Scientist: The target is the [NiFe]-hydrogenase assembly chaperone HybE.

Target sequence: MIDAQADGGSDIGPAPGPTAAGDADPGARLVALWRGVAARMADLPIYNPRLDVHTTAFRRHGAWRIGVVTTPWFMNVVAVPDAVEALPPAGHEVAIELPDGVLDAIAADLDGFGRLAMASLFSPMDDFADAEATMAVGEAALEELLAPPPPPPKPAMAVAVDRRALLFGRRPEARP

Starting minibinder: KRYKFETQITEENIREAFENFMDKDGMSLEEAKAEIKQIFAGQGSSKEMDKMIDKVAEEVEKEQ

Predicted starting complex, target first:
Amino acid sequence: MIDAQADGGSDIGPAPGPTAAGDADPGARLVALWRGVAARMADLPIYNPRLDVHTTAFRRHGAWRIGVVTTPWFMNVVAVPDAVEALPPAGHEVAIELPDGVLDAIAADLDGFGRLAMASLFSPMDDFADAEATMAVGEAALEELLAPPPPPPKPAMAVAVDRRALLFGRRPEARP
Amino acid sequence: KRYKFETQITEENIREAFENFMDKDGMSLEEAKAEIKQIFAGQGSSKEMDKMIDKVAEEVEKEQ
Repeated sequence: MIDAQADGGSDIGPAPGPTAAGDADPGARLVALWRGVAARMADLPIYNPRLDVHTTAFRRHGAWRIGVVTTPWFMNVVAVPDAVEALPPAGHEVAIELPDGVLDAIAADLDGFGRLAMASLFSPMDDFADAEATMAVGEAALEELLAPPPPPPKPAMAVAVDRRALLFGRRPEARP
Repeated sequence: KRYKFETQITEENIREAFENFMDKDGMSLEEAKAEIKQIFAGQGSSKEMDKMIDKVAEEVEKEQ
């Protein structure tokens, strides 16, 4: 006897969150979050009034999107995972493999954002004179972290081939 | 290469935040503590930061 309680096949699957491939730049969400906090911090001595909240572009590296987030009181490397379930609980260390190194970060839960990994580059920010300087430092830090290993030294013959490629590779295309 | 960074946030920085949030924003000690832990989340070791915040909270409470 079949159980006649077959009630509606309306299984509601898990709601998809924003995908890591998406869509929403995590930088924009993080800026909005930290600007809200910055309004409450503006009267504190730790708050550098010459600075603002901004980020680098976030760049994909493996299962991470990595950028630098700057506020008037910190500059952090922030790594947003494709799957938050893969991170340890907040406060635990996370080792992030980079192209030429490893970043030691800490898992954190940010209200209004979720779980991510962060590493402090500067905190506090007293040594920065203006936001343009922080932008330059943040971009340079991100470039350093994501730079590939340097190539091995070339043999002399390989250098000669490179010079020939430069000469021939620039030729105009007009051929009779 | 291994990149490991440390915070330079001090107990004085944290004390100033407590005083500001409690005096200016009218937060209770426990409300200020929770807020400050969120604000400084991810600065260096979160466990070390939480200990520092708890220590300062106890000092502020004693001064009441």

Colleague: All the structures and binding effects we discuss are computed, and none is measured.

Scientist: What do F5E and I9H do, in the loop after the binder's first strand?

Colleague: The mutant is predicted to bind far worse. Originally, Phe5 lies against the target's Leu103, Ser120 and Leu121, while Ile9 touches and hydrogen-bonds to its Ser123. The mutant cannot be placed reliably, so its contacts are unknown, but a carboxylate plausibly suits those leucines poorly.

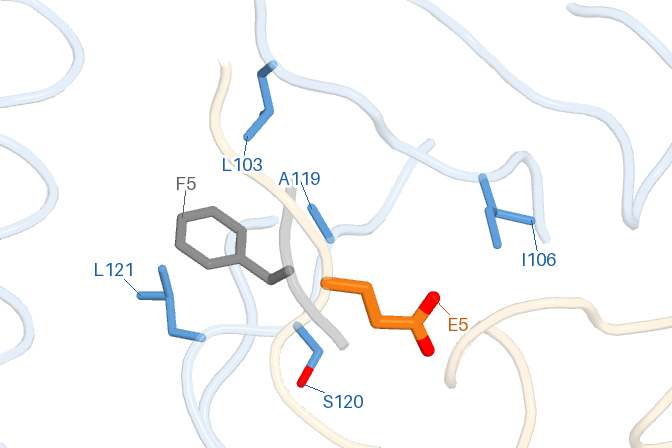
F5E near the target's Leu103, Ser120 and Leu121, with the old side chain gray, the new one orange and target residues blue. The close-ups each come from a single predicted structure, whose polar contacts are dashed; the text goes by what most predictions agree on, which may be fewer bonds.

Scientist: And K4R in that loop, with I39V in helix 2?

Colleague: This pair is expected to enhance affinity, and it becomes the reference. Arg4 keeps lysine's contact with the target's Asp104 and adds a salt bridge. The smaller Val39 gives up the target's Val37 but retains Met41 and Trp73. The new charge pair may explain the gain, though neither mutation appears alone.

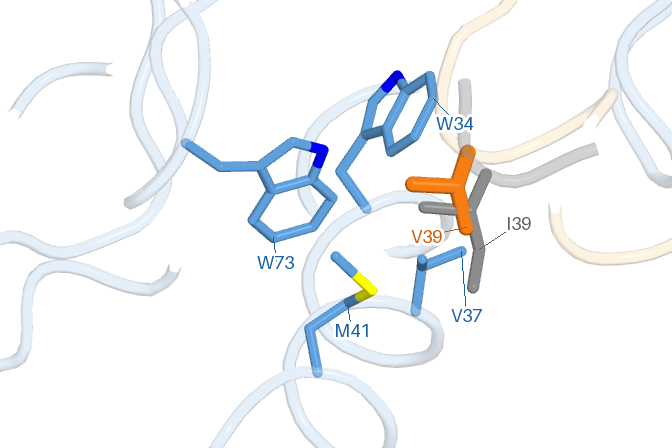
I39V beside the target's Val37, Met41 and Trp73.

Scientist: How about K1Y in the strand and Q38A in helix 2?

Colleague: They are expected to reduce affinity sharply. Tyr1 rests against the target's Gly101, losing lysine's salt bridge to Glu144 and backbone hydrogen bond to Val102. Ala38 cannot supply glutamine's hydrogen bonds to the target backbone at Asp109 and Asp111. Either loss could contribute.

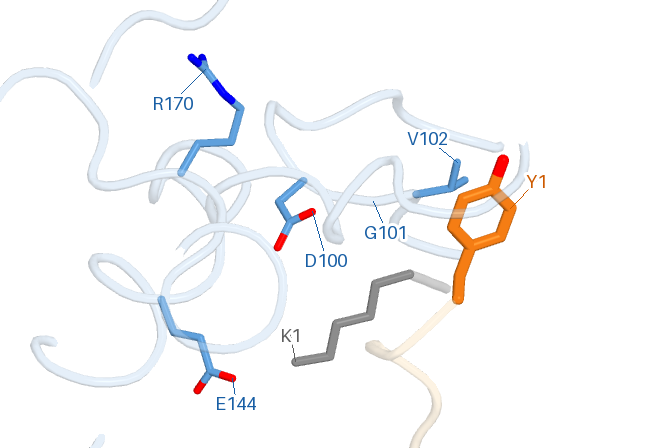
K1Y with the target's Gly101, Val102 and Glu144.

Scientist: What about I9S, with F21E in helix 1?

Colleague: That mutant is far inferior by the score. Ser9 lets go of the target's Ser123 and Pro124. Phe21 covers the target's Arg40 and Met41, whereas Glu21 touches Leu44 and sits near Asp43. Lost nonpolar contact and repulsion between like charges are both likely costs.

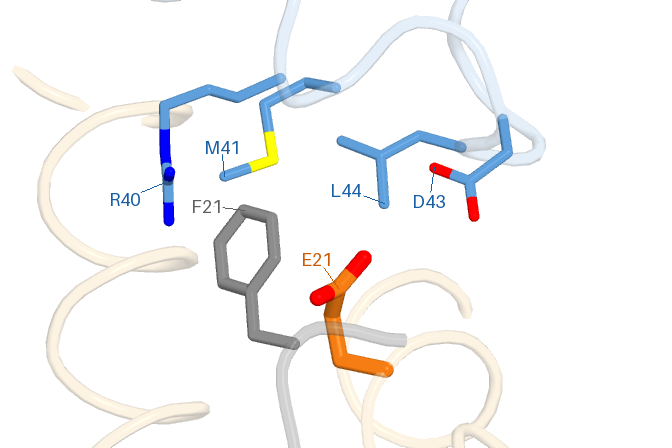
F21E among the target's Arg40, Met41, Asp43 and Leu44.

Scientist: Suppose we combine T7S, Q8N, E16Q and E35F.

Colleague: The result is predicted to bind better and is the new reference. In helix 2, Phe35 trades glutamate's salt bridge with the target's Arg40 for packing against Arg40 and Val37. The others change little: Ser7 grazes the target, Asn8 keeps the backbone hydrogen bond to its Ser123, and Gln16 stays against its Pro45. The ring covering nonpolar surface is a plausible, unisolated cause.

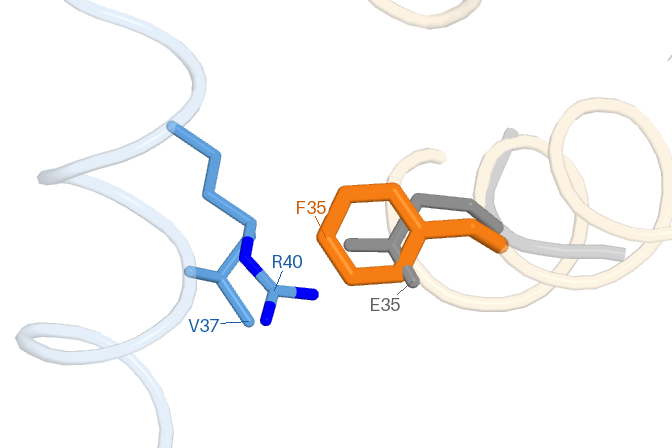
E35F beside the target's Val37 and Arg40.

Scientist: What happens with K1H, K33V, A34K and V39P?

Colleague: We expect a weaker binder. His1 hydrogen-bonds through its backbone but loses lysine's salt bridges to the target's Asp100 and Glu144. Binder positions 33 and 34 have no lasting target contact before or after. Pro39 still meets the target's Met41 and Trp73 and adds Val37, but proline may strain helix 2.

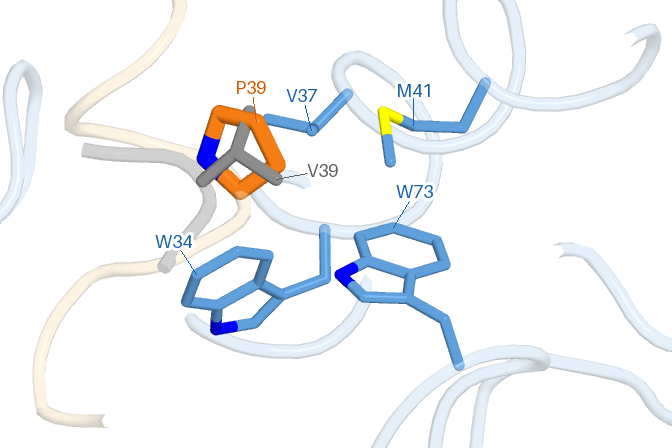
V39P with the target's Val37, Met41 and Trp73.

Scientist: And Y3W in the strand, with N8D?

Colleague: Predicted binding is about the same, so the reference stays. Trp3 preserves tyrosine's backbone pairing with the target's Val102 and Asp104 and its contact with Leu98, Leu103 and Leu145. It covers more surface but loses the hydrogen bond to the target's Glu144, perhaps an even trade. Asp8 keeps the backbone bond to the target's Ser123.

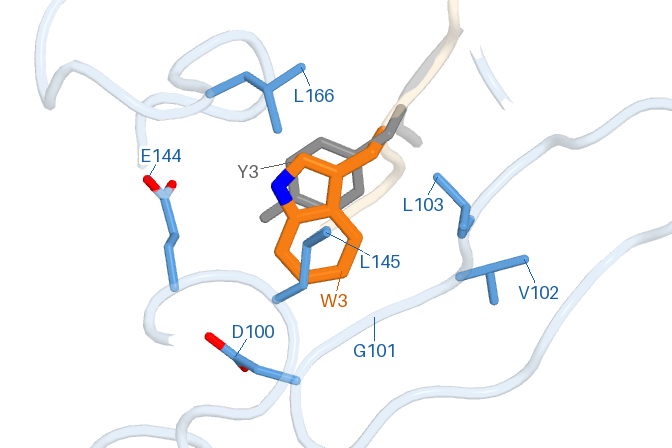
Y3W near the target's Leu103, Glu144 and Leu145.

Scientist: What of E11K in helix 1 and Q64M at the C-terminus?

Colleague: Expected affinity is essentially unchanged. Neither position engages the target steadily with either side chain, which probably explains why even a charge reversal passes unnoticed.

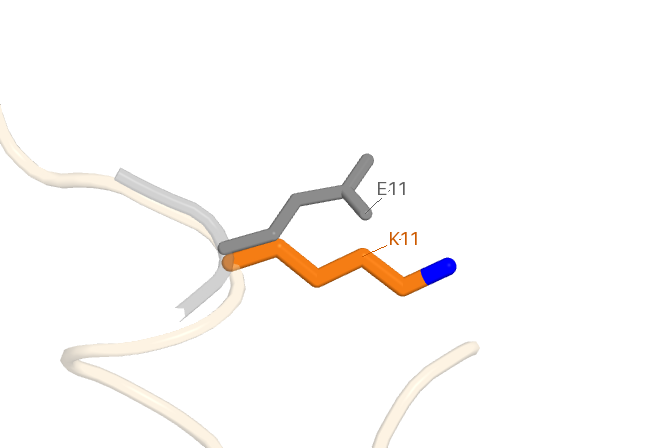
E11K, with no target residue close enough to be drawn.

Scientist: How do F21M and F40W fare?

Colleague: They are level with the reference by the score. Met21 keeps the target's Arg40 but drops phenylalanine's contacts with Met41 and Leu44. In helix 2, Trp40 retains the target's Ile46 and Trp73 and also reaches Met41, so the larger ring may compensate.

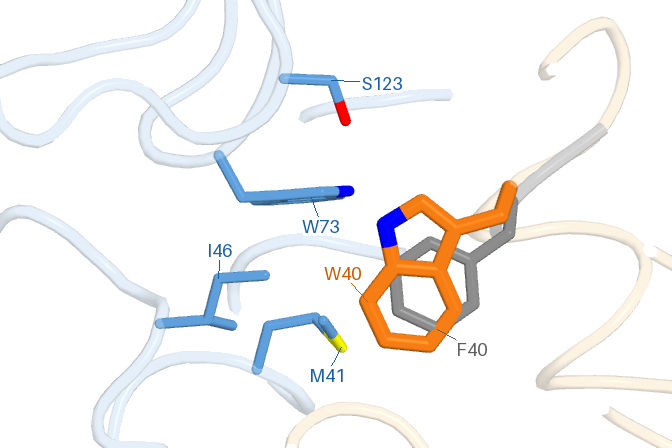
F40W with the target's Met41, Ile46 and Trp73.

Scientist: And the loop mutations N8F and A41S?

Colleague: The mutant is predicted to bind about equally well. Phe8 makes the same backbone hydrogen bond to the target's Ser123, which needs no particular side chain. Ser41, like alanine, only brushes the target around Ala108, Leu110 and Met118.

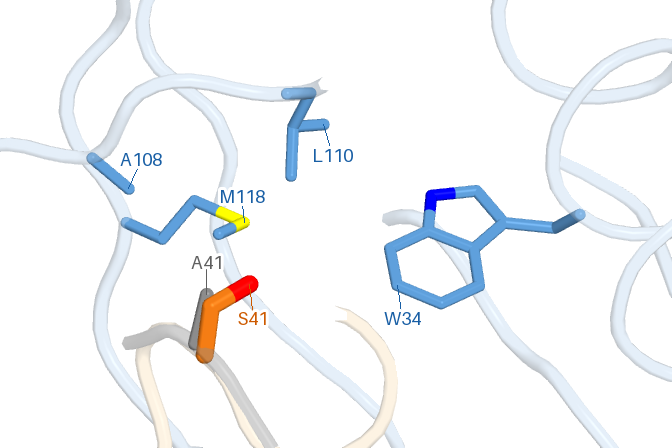
A41S near the target's Ala108, Leu110 and Met118.

Scientist: What about N20K in helix 1 and S46G in helix 3?

Colleague: This mutant is superior by the score and becomes the reference. Lys20 keeps asparagine's contact with the target's Leu44 and hydrogen bond to the Arg40 backbone. It also forms a salt bridge with the target's Asp43, while the binder's Lys24 loses its own. Gly46, like serine, hardly meets the target, but the binder's Lys47 now touches the target's His92. Lys20 may be better placed to pair with the acid, though either mutation could be responsible.

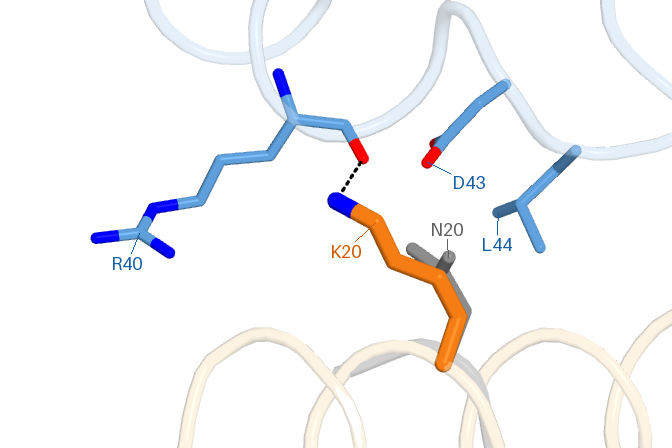
N20K beside the target's Arg40, Asp43 and Leu44.

Scientist: Take R2S in the strand, with G42D in the loop after helix 2.

Colleague: Together they are expected to reduce affinity. Ser2 replaces arginine's salt bridge to the target's Asp104 with a hydrogen bond. Asp42 goes beyond glycine's glancing contacts, bonding to the target's Asn76 and touching Met118. Meanwhile, the binder's Tyr3 loses the target's Glu144, and Phe5 loses Leu103, suggesting a less well seated strand.

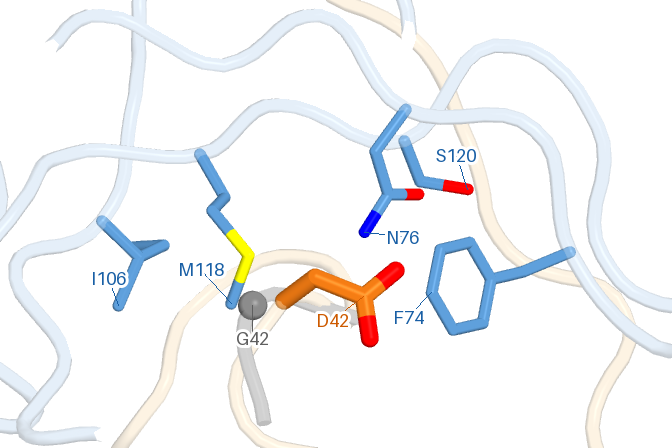
G42D near the target's Asn76 and Met118.

Scientist: What follows from K1Y, D25S, Q38N and V39R?

Colleague: A much weaker binder is expected. Tyr1 loses the salt bridge to the target's Glu144, and Ser25, in helix 1, loses the one to its Arg40. Asn38 still bonds to the target's Asp111 backbone. Arg39 touches the target's Val37 but abandons Met41 and Trp73, a nonpolar patch that probably disfavors a long, charged side chain.

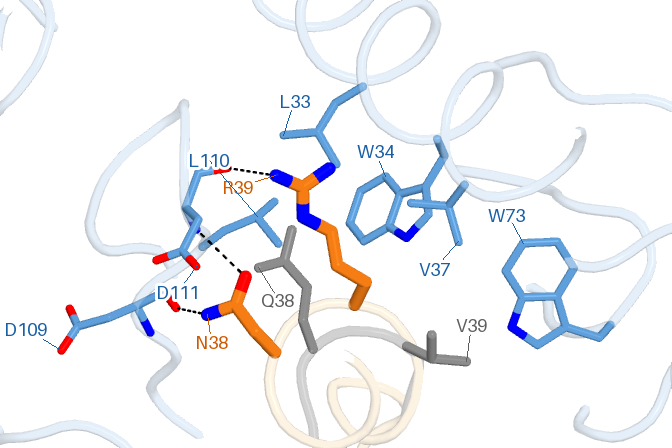
V39R and Q38N with the target's Val37, Trp73 and Asp111.

Scientist: And F5Q, N8S, F35V and Q43D?

Colleague: That combination is predicted to bind worse. Gln5 merely skims the target's Ser120 and Leu121, and Val35 no longer reaches its Val37 or Arg40. Ser8 keeps its backbone bond. Gln43 hydrogen-bonds to the target's Asn76, Ser120 and Ser123, but the shorter Asp43 retains only Ser123. The lost rings and hydrogen bonds may all matter.

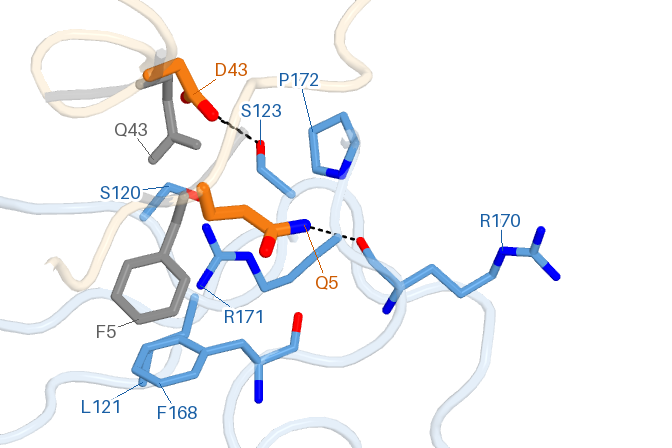
F5Q and Q43D near the target's Ser120, Leu121 and Ser123.

Scientist: How about N13H, F18Y, G44L and K47G?

Colleague: They make little difference by the score. In helix 1, His13 keeps the target's Ile46 and adds Pro124, while position 18 remains out of contact. Leu44, like glycine, only grazes the target. Gly47 loses the target's His92, but the binder's Ser45 gains a hydrogen bond to the target's Glu93. Small gains and losses may cancel.

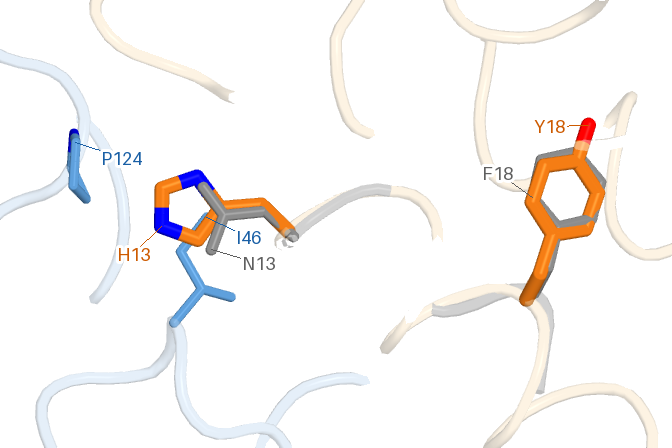
N13H and F18Y, with the target's Ile46 and Pro124.

Scientist: What do D25N, A41G, G46N and K47M do?

Colleague: The mutant is inferior by the score. Neutral Asn25 loses the salt bridge to the target's Arg40, and Gly41 loses alanine's light contacts. Asn46 stays peripheral, and Met47 shifts from the target's His92 to Gly91. The missing charge pair is a reasonable suspect, since Ser25 also lacks it, but neither change is isolated.

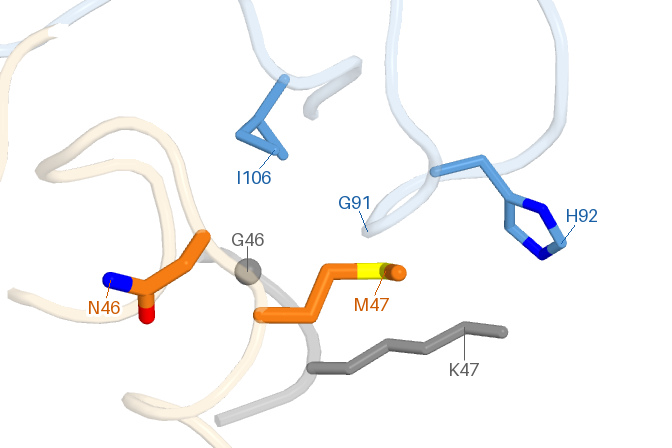
K47M and G46N near the target's Gly91, His92 and Ile106.

Scientist: And A17M in helix 1, with Q38M?

Colleague: The pair is predicted to bind much like the reference. Where alanine just brushes the target's Leu44, Met17 nestles against it and Met41. Met38 exchanges the hydrogen bond to the target's Asp111 backbone for nonpolar contact with Trp34 and Val37. The binder's Phe40 also loses the target's Trp73, which may offset any gain.

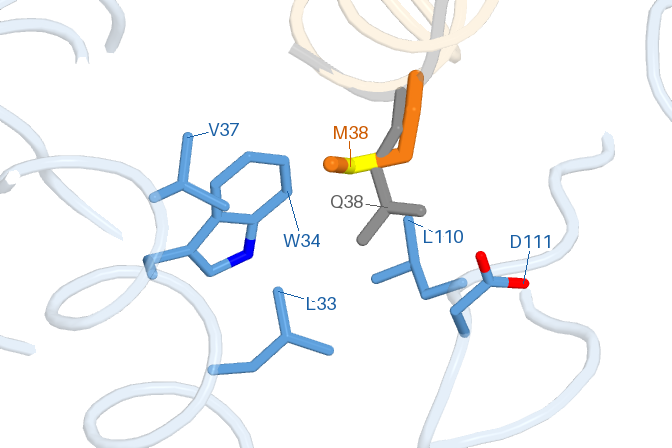
Q38M with the target's Trp34, Val37 and Asp111.

Scientist: Which design comes out best overall?

Colleague: The reference carrying K4R, T7S, Q8N, E16Q, N20K, E35F, I39V and S46G, which is predicted to bind far better than the start.

Final sequence: KRYRFESNITEENIRQAFEKFMDKDGMSLEEAKAFIKQVFAGQGSGKEMDKMIDKVAEEVEKEQ

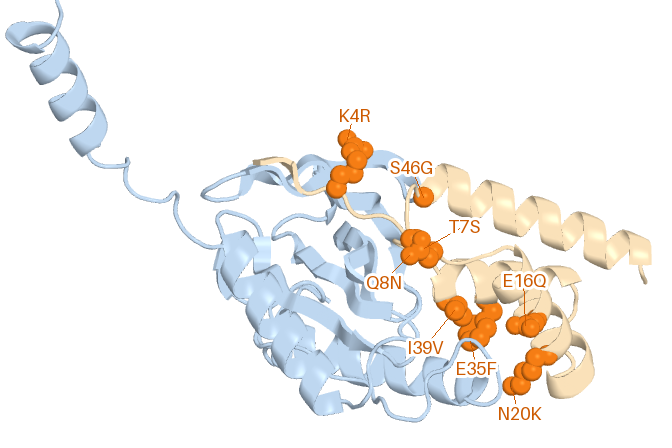
The final complex, with the target pale blue, the binder pale orange and side chains that differ from the start as orange spheres.

Scientist: So what does this target want from a binder?

Colleague: With the caveat that the mutations come in groups, the predictions favor a binder strand paired with the target's Val102 and Asp104 and lined with positive charges: Lys1 for the target's Glu144, and Arg2 and Arg4 for its Asp104. Aromatic side chains at binder positions 3 and 5 suit the target's neighboring leucines. Position 8 contributes its backbone and tolerates varied side chains.

Against the target's Val37, Met41, Leu44, Ile46 and Trp73, the predictions favor nonpolar binder residues: phenylalanine or methionine at 21, phenylalanine at 35, a small branched side chain at 39 and an aromatic ring at 40. Around these, the binder's Lys20 and Asp25 complement the target's Asp43 and Arg40, and its Gln43 bonds to the target's Asn76, Ser120 and Ser123.

The predictions argue against polar replacements at binder positions 5 and 9, an acid at 21, proline or arginine at 39, and removing the charges at 1, 2 or 25.